User: How does this nanobody sit on its target, a lipoate--protein ligase from unclassified Candidatus Bathyarchaeota?

Target: MIGTSELKAQGGKLIRVECDVHERSNVVMRLIITGDFFLHPEEAIEELEGSLLMLRAEPEILTSHIQSFFAKEYTLVGAKPEDFVNAILNAISDAKAGKQ

Starting design: QVQLQESGGGLVQAGGSLRLSCAASGSISSNRPMGWYRQAPGKEREFVATIGNGDYALYADSVKGRFTISRDNAKNTVYLQMNSLKPEDTAVYYCAVLTAFYGDELGRAAYWGQGTQVTVSS

The predicted pose of the binder on its target:
Amino acid sequence: MIGTSELKAQGGKLIRVECDVHERSNVVMRLIITGDFFLHPEEAIEELEGSLLMLRAEPEILTSHIQSFFAKEYTLVGAKPEDFVNAILNAISDAKAGKQ
Amino acid sequence: QVQLQESGGGLVQAGGSLRLSCAASGSISSNRPMGWYRQAPGKEREFVATIGNGDYALYADSVKGRFTISRDNAKNTVYLQMNSLKPEDTAVYYCAVLTAFYGDELGRAAYWGQGTQVTVSS
Repeated sequence: MIGTSELKAQGGKLIRVECDVHERSNVVMRLIITGDFFLHPEEAIEELEGSLLMLRAEPEILTSHIQSFFAKEYTLVGAKPEDFVNAILNAISDAKAGKQ
Repeated sequence: QVQLQESGGGLVQAGGSLRLSCAASGSISSNRPMGWYRQAPGKEREFVATIGNGDYALYADSVKGRFTISRDNAKNTVYLQMNSLKPEDTAVYYCAVLTAFYGDELGRAAYWGQGTQVTVSS
């Protein structure tokens, strides 16, 4: 089940999420985050994406893991951690609502 | 980057049990899915089991009900409990960190351990 979302964060920066949720198991198979926000170090976005693989696609589980990721030392400009939570949950909800 | 060290392999009689361990070291910052693959002589490496950062695990049909994968996130360690071993389970067992997951028994590993030999005699 494929879902997408777009979210305009603080300062007008875009966060775009594309996800694939396995229908039978309800787990994240793939998640890609793009946009014009600044996140350092460079590999941090891929680390966030990878940390969500094979998690249950449930709001509380995903929110907890995303918050834990951003509790580490990262430089984030043009967006806030809650913007990523909202963008990811919107993409998950889209995947579940609009069967692909 | 990531280093994977397997242990617990050896020689065992058919019907016996072994427990494999794989300790991940270095900067493991992603908590990616981890799993076990195996390769018998003259065969391609095949999927055995994988476990995500949560409680979800996936098994090859050939090991379901006999093998159990588990993970201790605090130690960055994944385990494979292998029960009711058969001669067909003889292989080098590799620990892996996955870069992708396809919802079936196949994933794409990014990092591999050195392997540990498991030999099951009849």

Advisor: It centres on target M54, which binder P33, T50, Y56 and F101 surround, numbering each chain sequentially. In CDR1, S29 hydrogen-bonds through its backbone to target K72, S30 rests against target E47, and R32 hydrogen-bonds to the backbone of target E46. In CDR2, D55 forms a salt bridge with target R56. All structures and binding effects here are computed predictions, not measurements.

User: What do N53F, G54E and T99R do together?

Advisor: This mutant is predicted to bind worse. Originally, N53 and G54 in CDR2 graze the area around target L55, and T99 in CDR3 grazes target L53. The mutant has no reliable placement, so the cause is unclear.

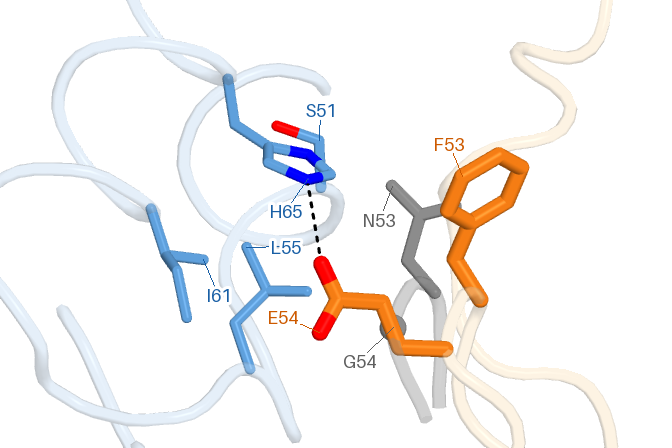
N53F and G54E near target S51, L55, I61 and H65, with old side chains gray, new ones orange and target residues blue. Each close-up shows one of several predicted models, with close polar atoms joined by dashes; the text follows the consensus of the predictions, so the two can differ.

User: And Y102R in CDR3?

Advisor: It is predicted to impair binding. The tyrosine only brushes target M29, and the arginine mutant's position is too uncertain to explain the loss.

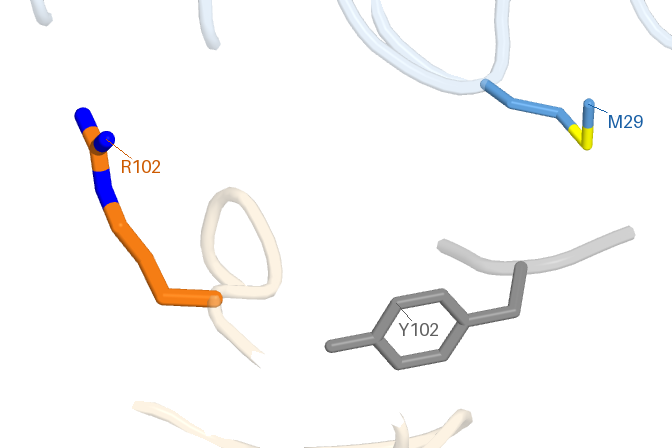
Y102R laid onto the earlier design's pose, with target M29.

User: What about I51R in CDR2?

Advisor: I51R is predicted to improve binding and enters the working design. Both side chains only skim target M54, so the contacts don't explain the gain.

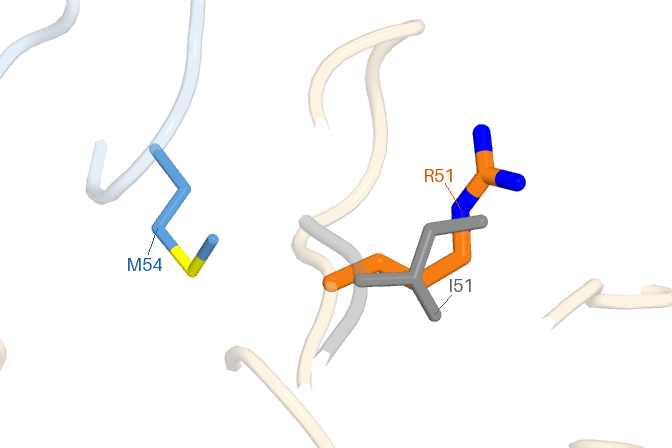
I51R beside target M54.

User: What does N53F alone do to that design?

Advisor: Predicted binding is about the same, so it isn't kept. The asparagine grazes target L55 and H65, while the ring lies against target S51 and H65 without evident benefit.

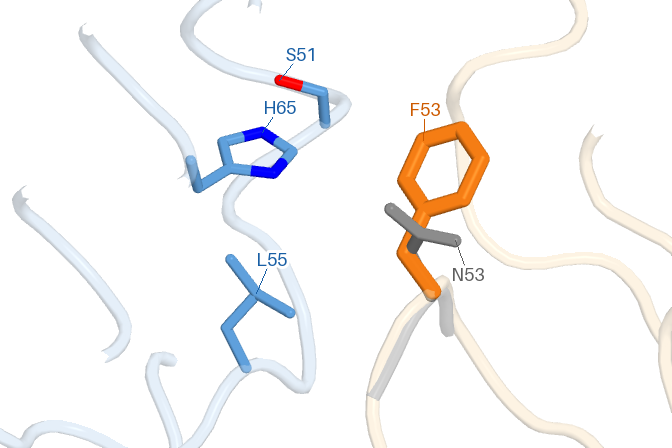
N53F with target S51, L55 and H65.

User: And T99R alone?

Advisor: It leaves predicted binding essentially unchanged. Arginine, like threonine, makes only glancing contact with target L53.

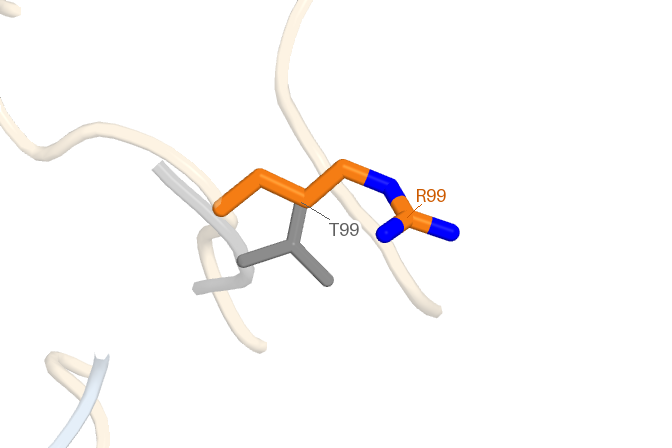
T99R, with no target residue close enough to draw.

User: And G54E alone?

Advisor: That mutant is predicted to bind far worse. A flexible glycine near target L55 becomes larger and charged, but no dependable structure shows how this matters.

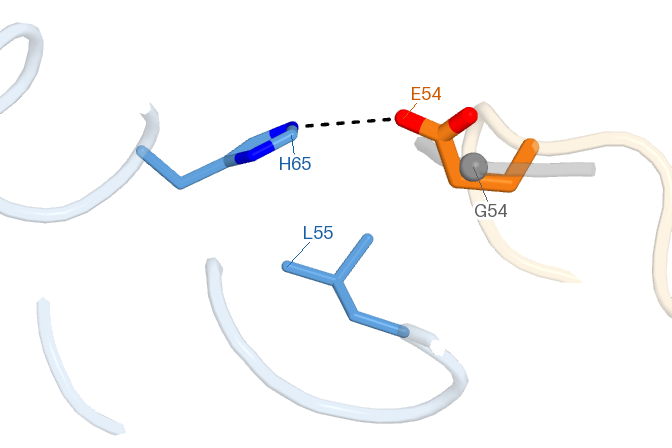
G54E with target L55 and H65.

User: How about G54E with L106Y?

Advisor: The pair is predicted to impair binding greatly. L106 in CDR3 has no stable target contact beforehand, and the mutant cannot be placed reliably. G54E may suffice to explain the loss.

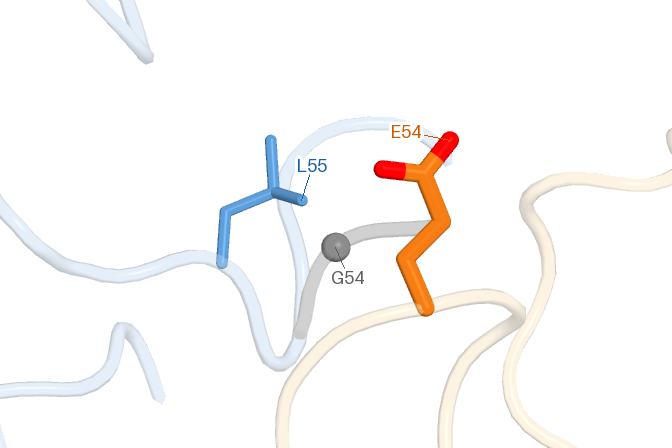
G54E beside target L55.

User: What does S29D do in CDR1?

Advisor: Binding is predicted to stay level. In the working design, the serine hydrogen-bonds to target E47. Aspartate loses that bond, while binder I28 settles against target E43 and E47, perhaps compensating.

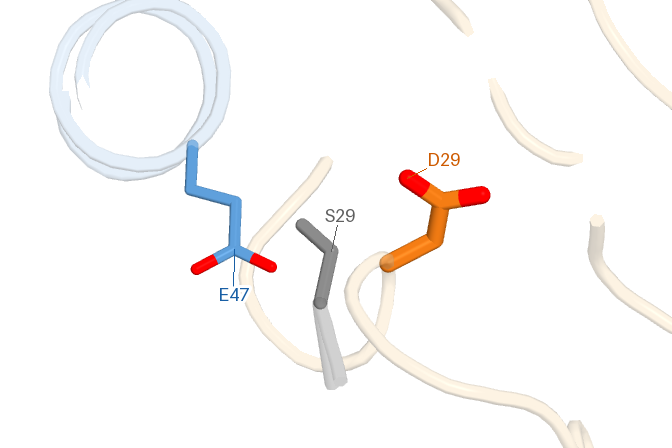
S29D with target E47.

User: And G54E with Y102R?

Advisor: This combination is predicted to bind far worse. Light contacts with target L55 and M29 give way to an uncertain placement. Each mutation is also unfavorable when tried singly.

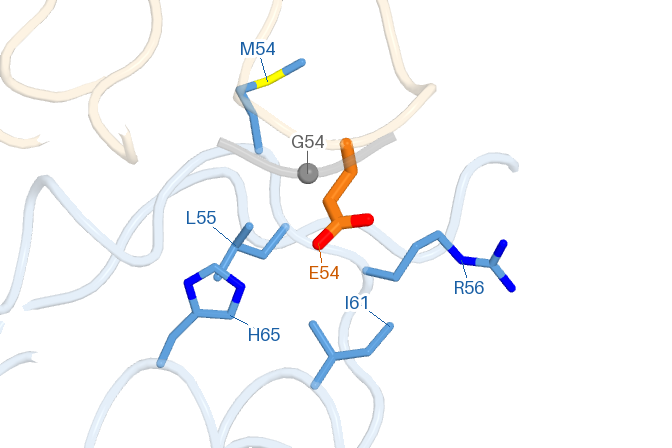
G54E with target M54, L55, R56, I61 and H65.

User: What about Y102M?

Advisor: It makes little predicted difference. Methionine loses the tyrosine's faint contact with target M29, suggesting that contact contributes little. The working design still carries only I51R.

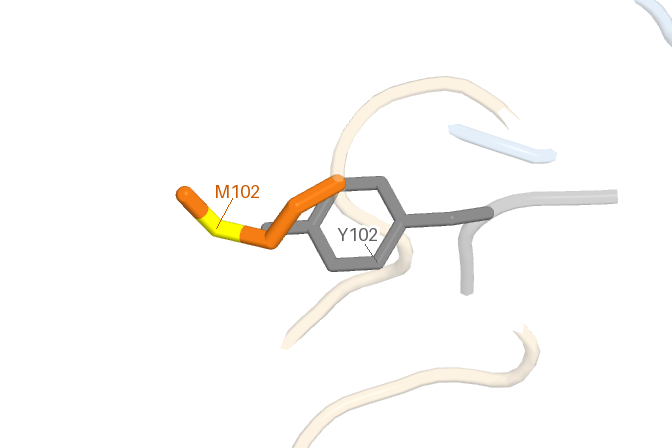
Y102M, with the old binder laid onto the new pose and no target residue close enough to draw.

User: What happens with N53F and G54E as a pair?

Advisor: They are predicted to improve binding, and both join the working design. Where the old residues only graze the surface, F53 rests on H65 in a target helix, while E54 lies against target L55 and H65 and hydrogen-bonds to the histidine. Neither mutation helps alone, so the ring may help seat the glutamate. The earlier unfavorable mutant containing this pair also has T99R and lacks I51R.

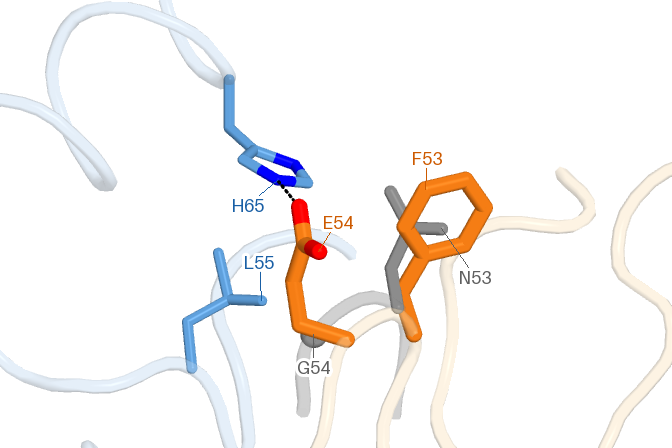
G54E and N53F with target L55 and H65.

User: What about R32N, Y102R and G107M?

Advisor: This mutant is predicted to bind better and becomes the working design. The nanobody shifts on the target. N32 stays against target G50 but lacks the arginine's bond to the target E46 backbone. Binder positions 102 and 107, previously without steady contacts, both engage: R102 meets target I32 and forms a salt bridge with target E49, and M107 nestles against hydrophobic target M29, L53 and M54.

Elsewhere, binder G103 and E105 gain backbone hydrogen bonds to target R30, binder A100 meets target E49, and binder F101 leaves target M29. Charge pairing and hydrophobic burial plausibly help, but no single mutation can take the credit.

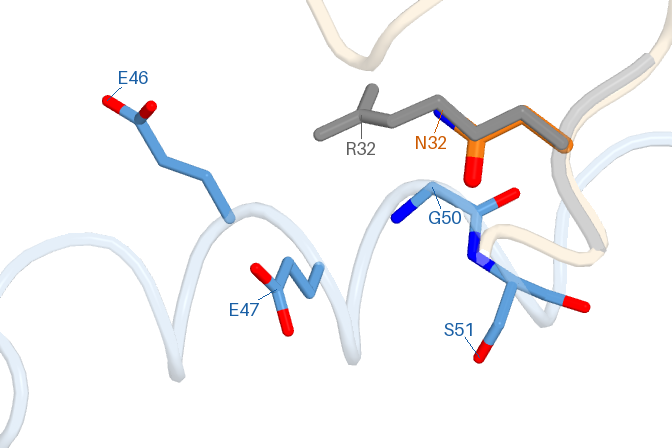
R32N with target E46, E47, G50 and S51.

User: How do R51I, A100P and R102Y fare?

Advisor: Together they are predicted to impair binding severely, and no trustworthy arrangement emerges. Tyrosine cannot keep the salt bridge to target E49, proline constrains CDR3 beside that same glutamate, and R51I undoes an earlier gain. Any of these could contribute.

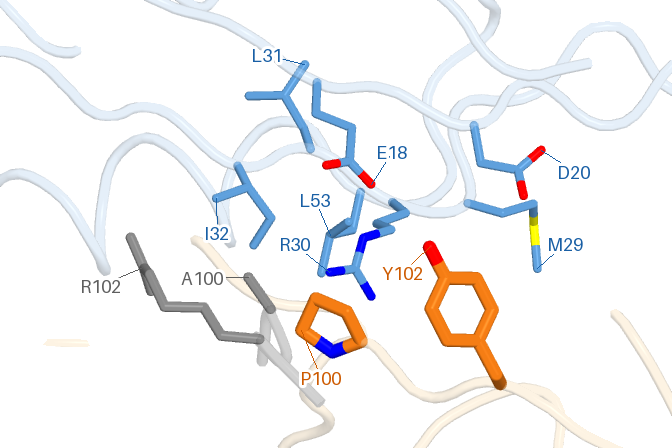
R102Y and A100P laid onto the earlier design's pose, with target E18, D20, M29, R30, L31, I32 and L53.

User: And N32L with A100S?

Advisor: The mutant is predicted to bind much worse. Leucine keeps the contact with target G50. Serine trades the alanine's packing against target E49 for a hydrogen bond to the target L31 backbone, and binder E105 loses its bond to target R30. CDR3 may be seated less well, though either mutation could be responsible.

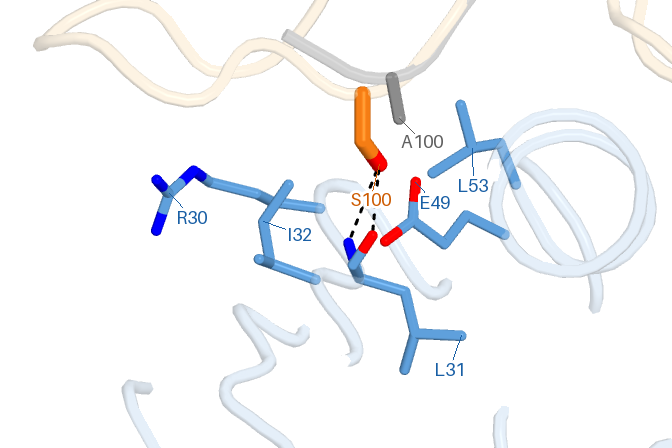
A100S with target R30, L31, I32, E49 and L53.

User: What about N32E with T50I?

Advisor: Predicted binding is far worse. The original residues sit against target G50 and M54, respectively, and the mutant's placement is unresolved. Glutamate might be repelled by the acidic target helix, or isoleucine might crowd target M54.

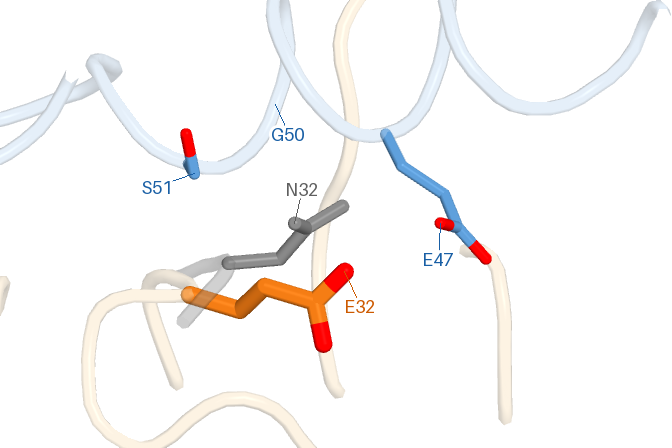
N32E with target E47, G50 and S51.

User: What do G52L, Y56F and F101H do?

Advisor: They are predicted to impair binding sharply. Beforehand, G52 skims target M54, Y56 covers target S25, V27 and M54, and the F101 backbone bonds to target R30. Added bulk or the lost hydroxyl could matter, but there is no reliable mutant structure to judge from.

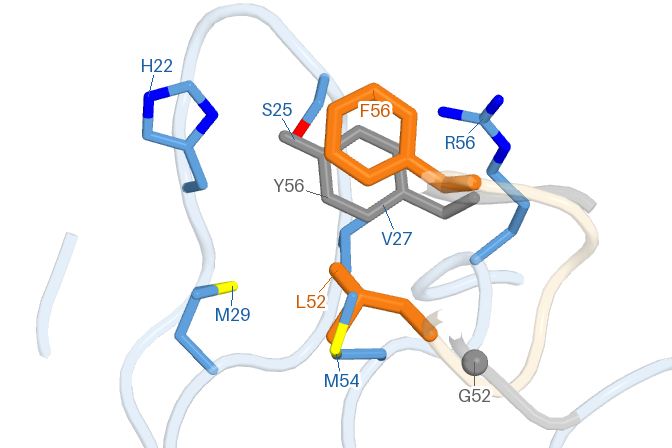
Y56F and G52L laid onto the earlier design's pose, with target H22, S25, V27, M29, M54 and R56.

User: And D55E, F101Y and G103S?

Advisor: This mutant is predicted to bind far worse. Neither acid at binder position 55 holds a steady contact. S103 keeps its backbone bond to target R30, but Y101 loses its own and merely brushes target R30 and I32. Binder E54 also loses its bond to target H65, suggesting a disturbance across both CDR2 and CDR3.

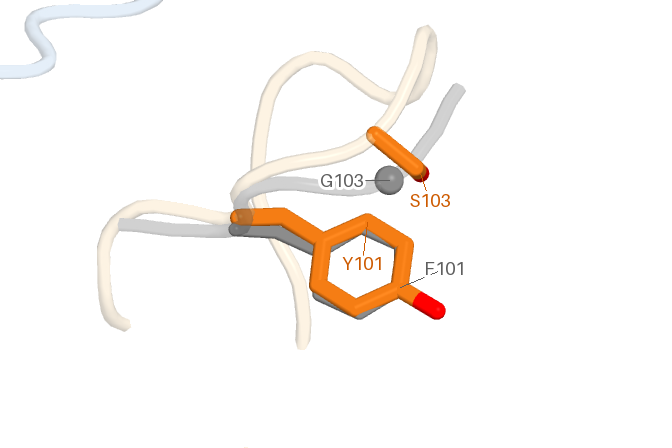
F101Y and G103S, with no target residue close enough to draw.

User: What does A100Y do?

Advisor: It is predicted to impair binding greatly. Alanine fits against target E49, and a large ring probably lacks room there, though the mutant's uncertain placement leaves that unconfirmed.

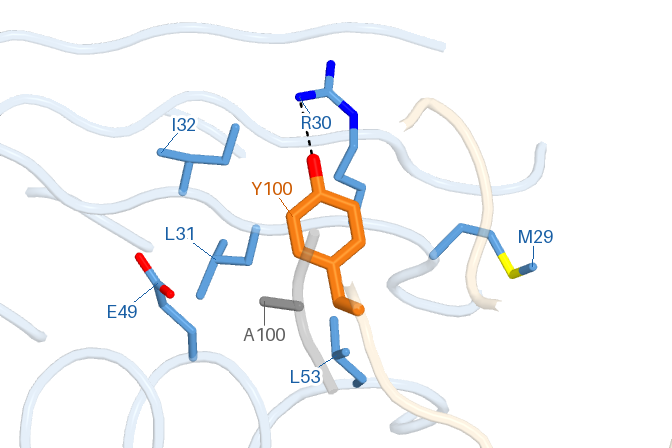
A100Y with target M29, R30, L31, I32, E49 and L53.

User: And F53N with D55G?

Advisor: That mutant is predicted to bind much worse. Asparagine only grazes target L55 and H65, giving up the ring's packing on the histidine, while binder position 55 stays unengaged. This fits the idea that E54 needs F53, although D55G may contribute too.

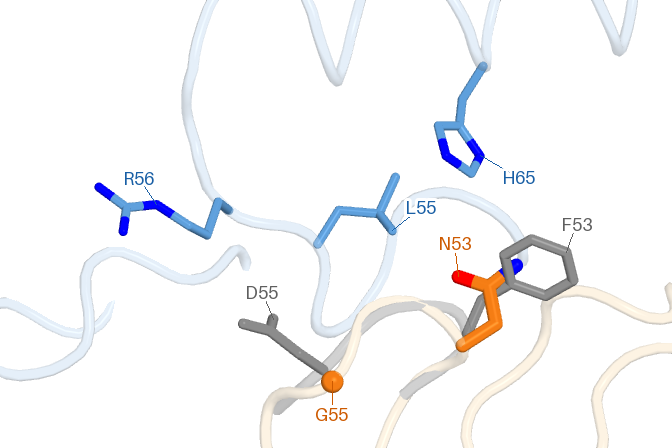
F53N and D55G with target L55, R56 and H65.

User: Which design is best overall?

Advisor: The one carrying R32N, I51R, N53F, G54E, Y102R and G107M. It is predicted to bind far better than the start, with a confidently modelled interface.

Final design: QVQLQESGGGLVQAGGSLRLSCAASGSISSNNPMGWYRQAPGKEREFVATRGFEDYALYADSVKGRFTISRDNAKNTVYLQMNSLKPEDTAVYYCAVLTAFRGDELMRAAYWGQGTQVTVSS

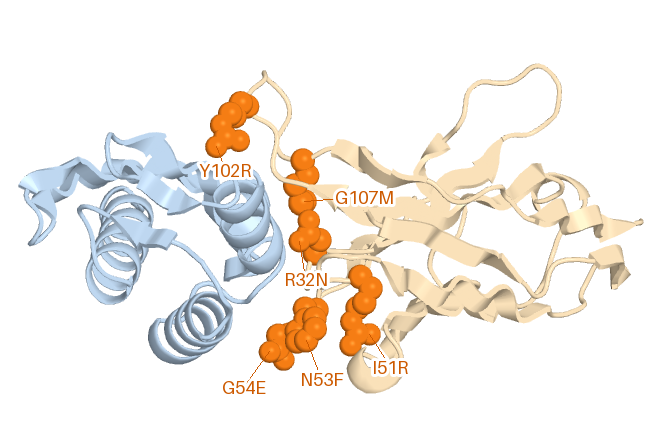
The whole final complex, with the target pale blue, the binder pale orange and side chains that differ from the start as orange spheres.

User: What does this target want from a binder?

Advisor: The predictions favor largely nonpolar cover over target M29, L53 and M54, supplied by binder P33, T50, Y56, L58, L106 and M107. At target H65, they favor aromatic F53 together with hydrogen-bonding E54. In CDR3, they favor a small A100 and a positive R102 at target E49, with the backbone of F101, G103 and E105 bonding to target R30. Binder N32, R102 and M107 are supported as a set, and R51 is favored for reasons the contacts don't reveal.

They argue against E54 without F53, a bulky ring at binder position 100, and combinations that disturb the backbone bonds to target R30. They also caution against judging a side chain apart from its neighbours: G54E and Y102R are each predicted to impair binding alone, yet both belong to the best design.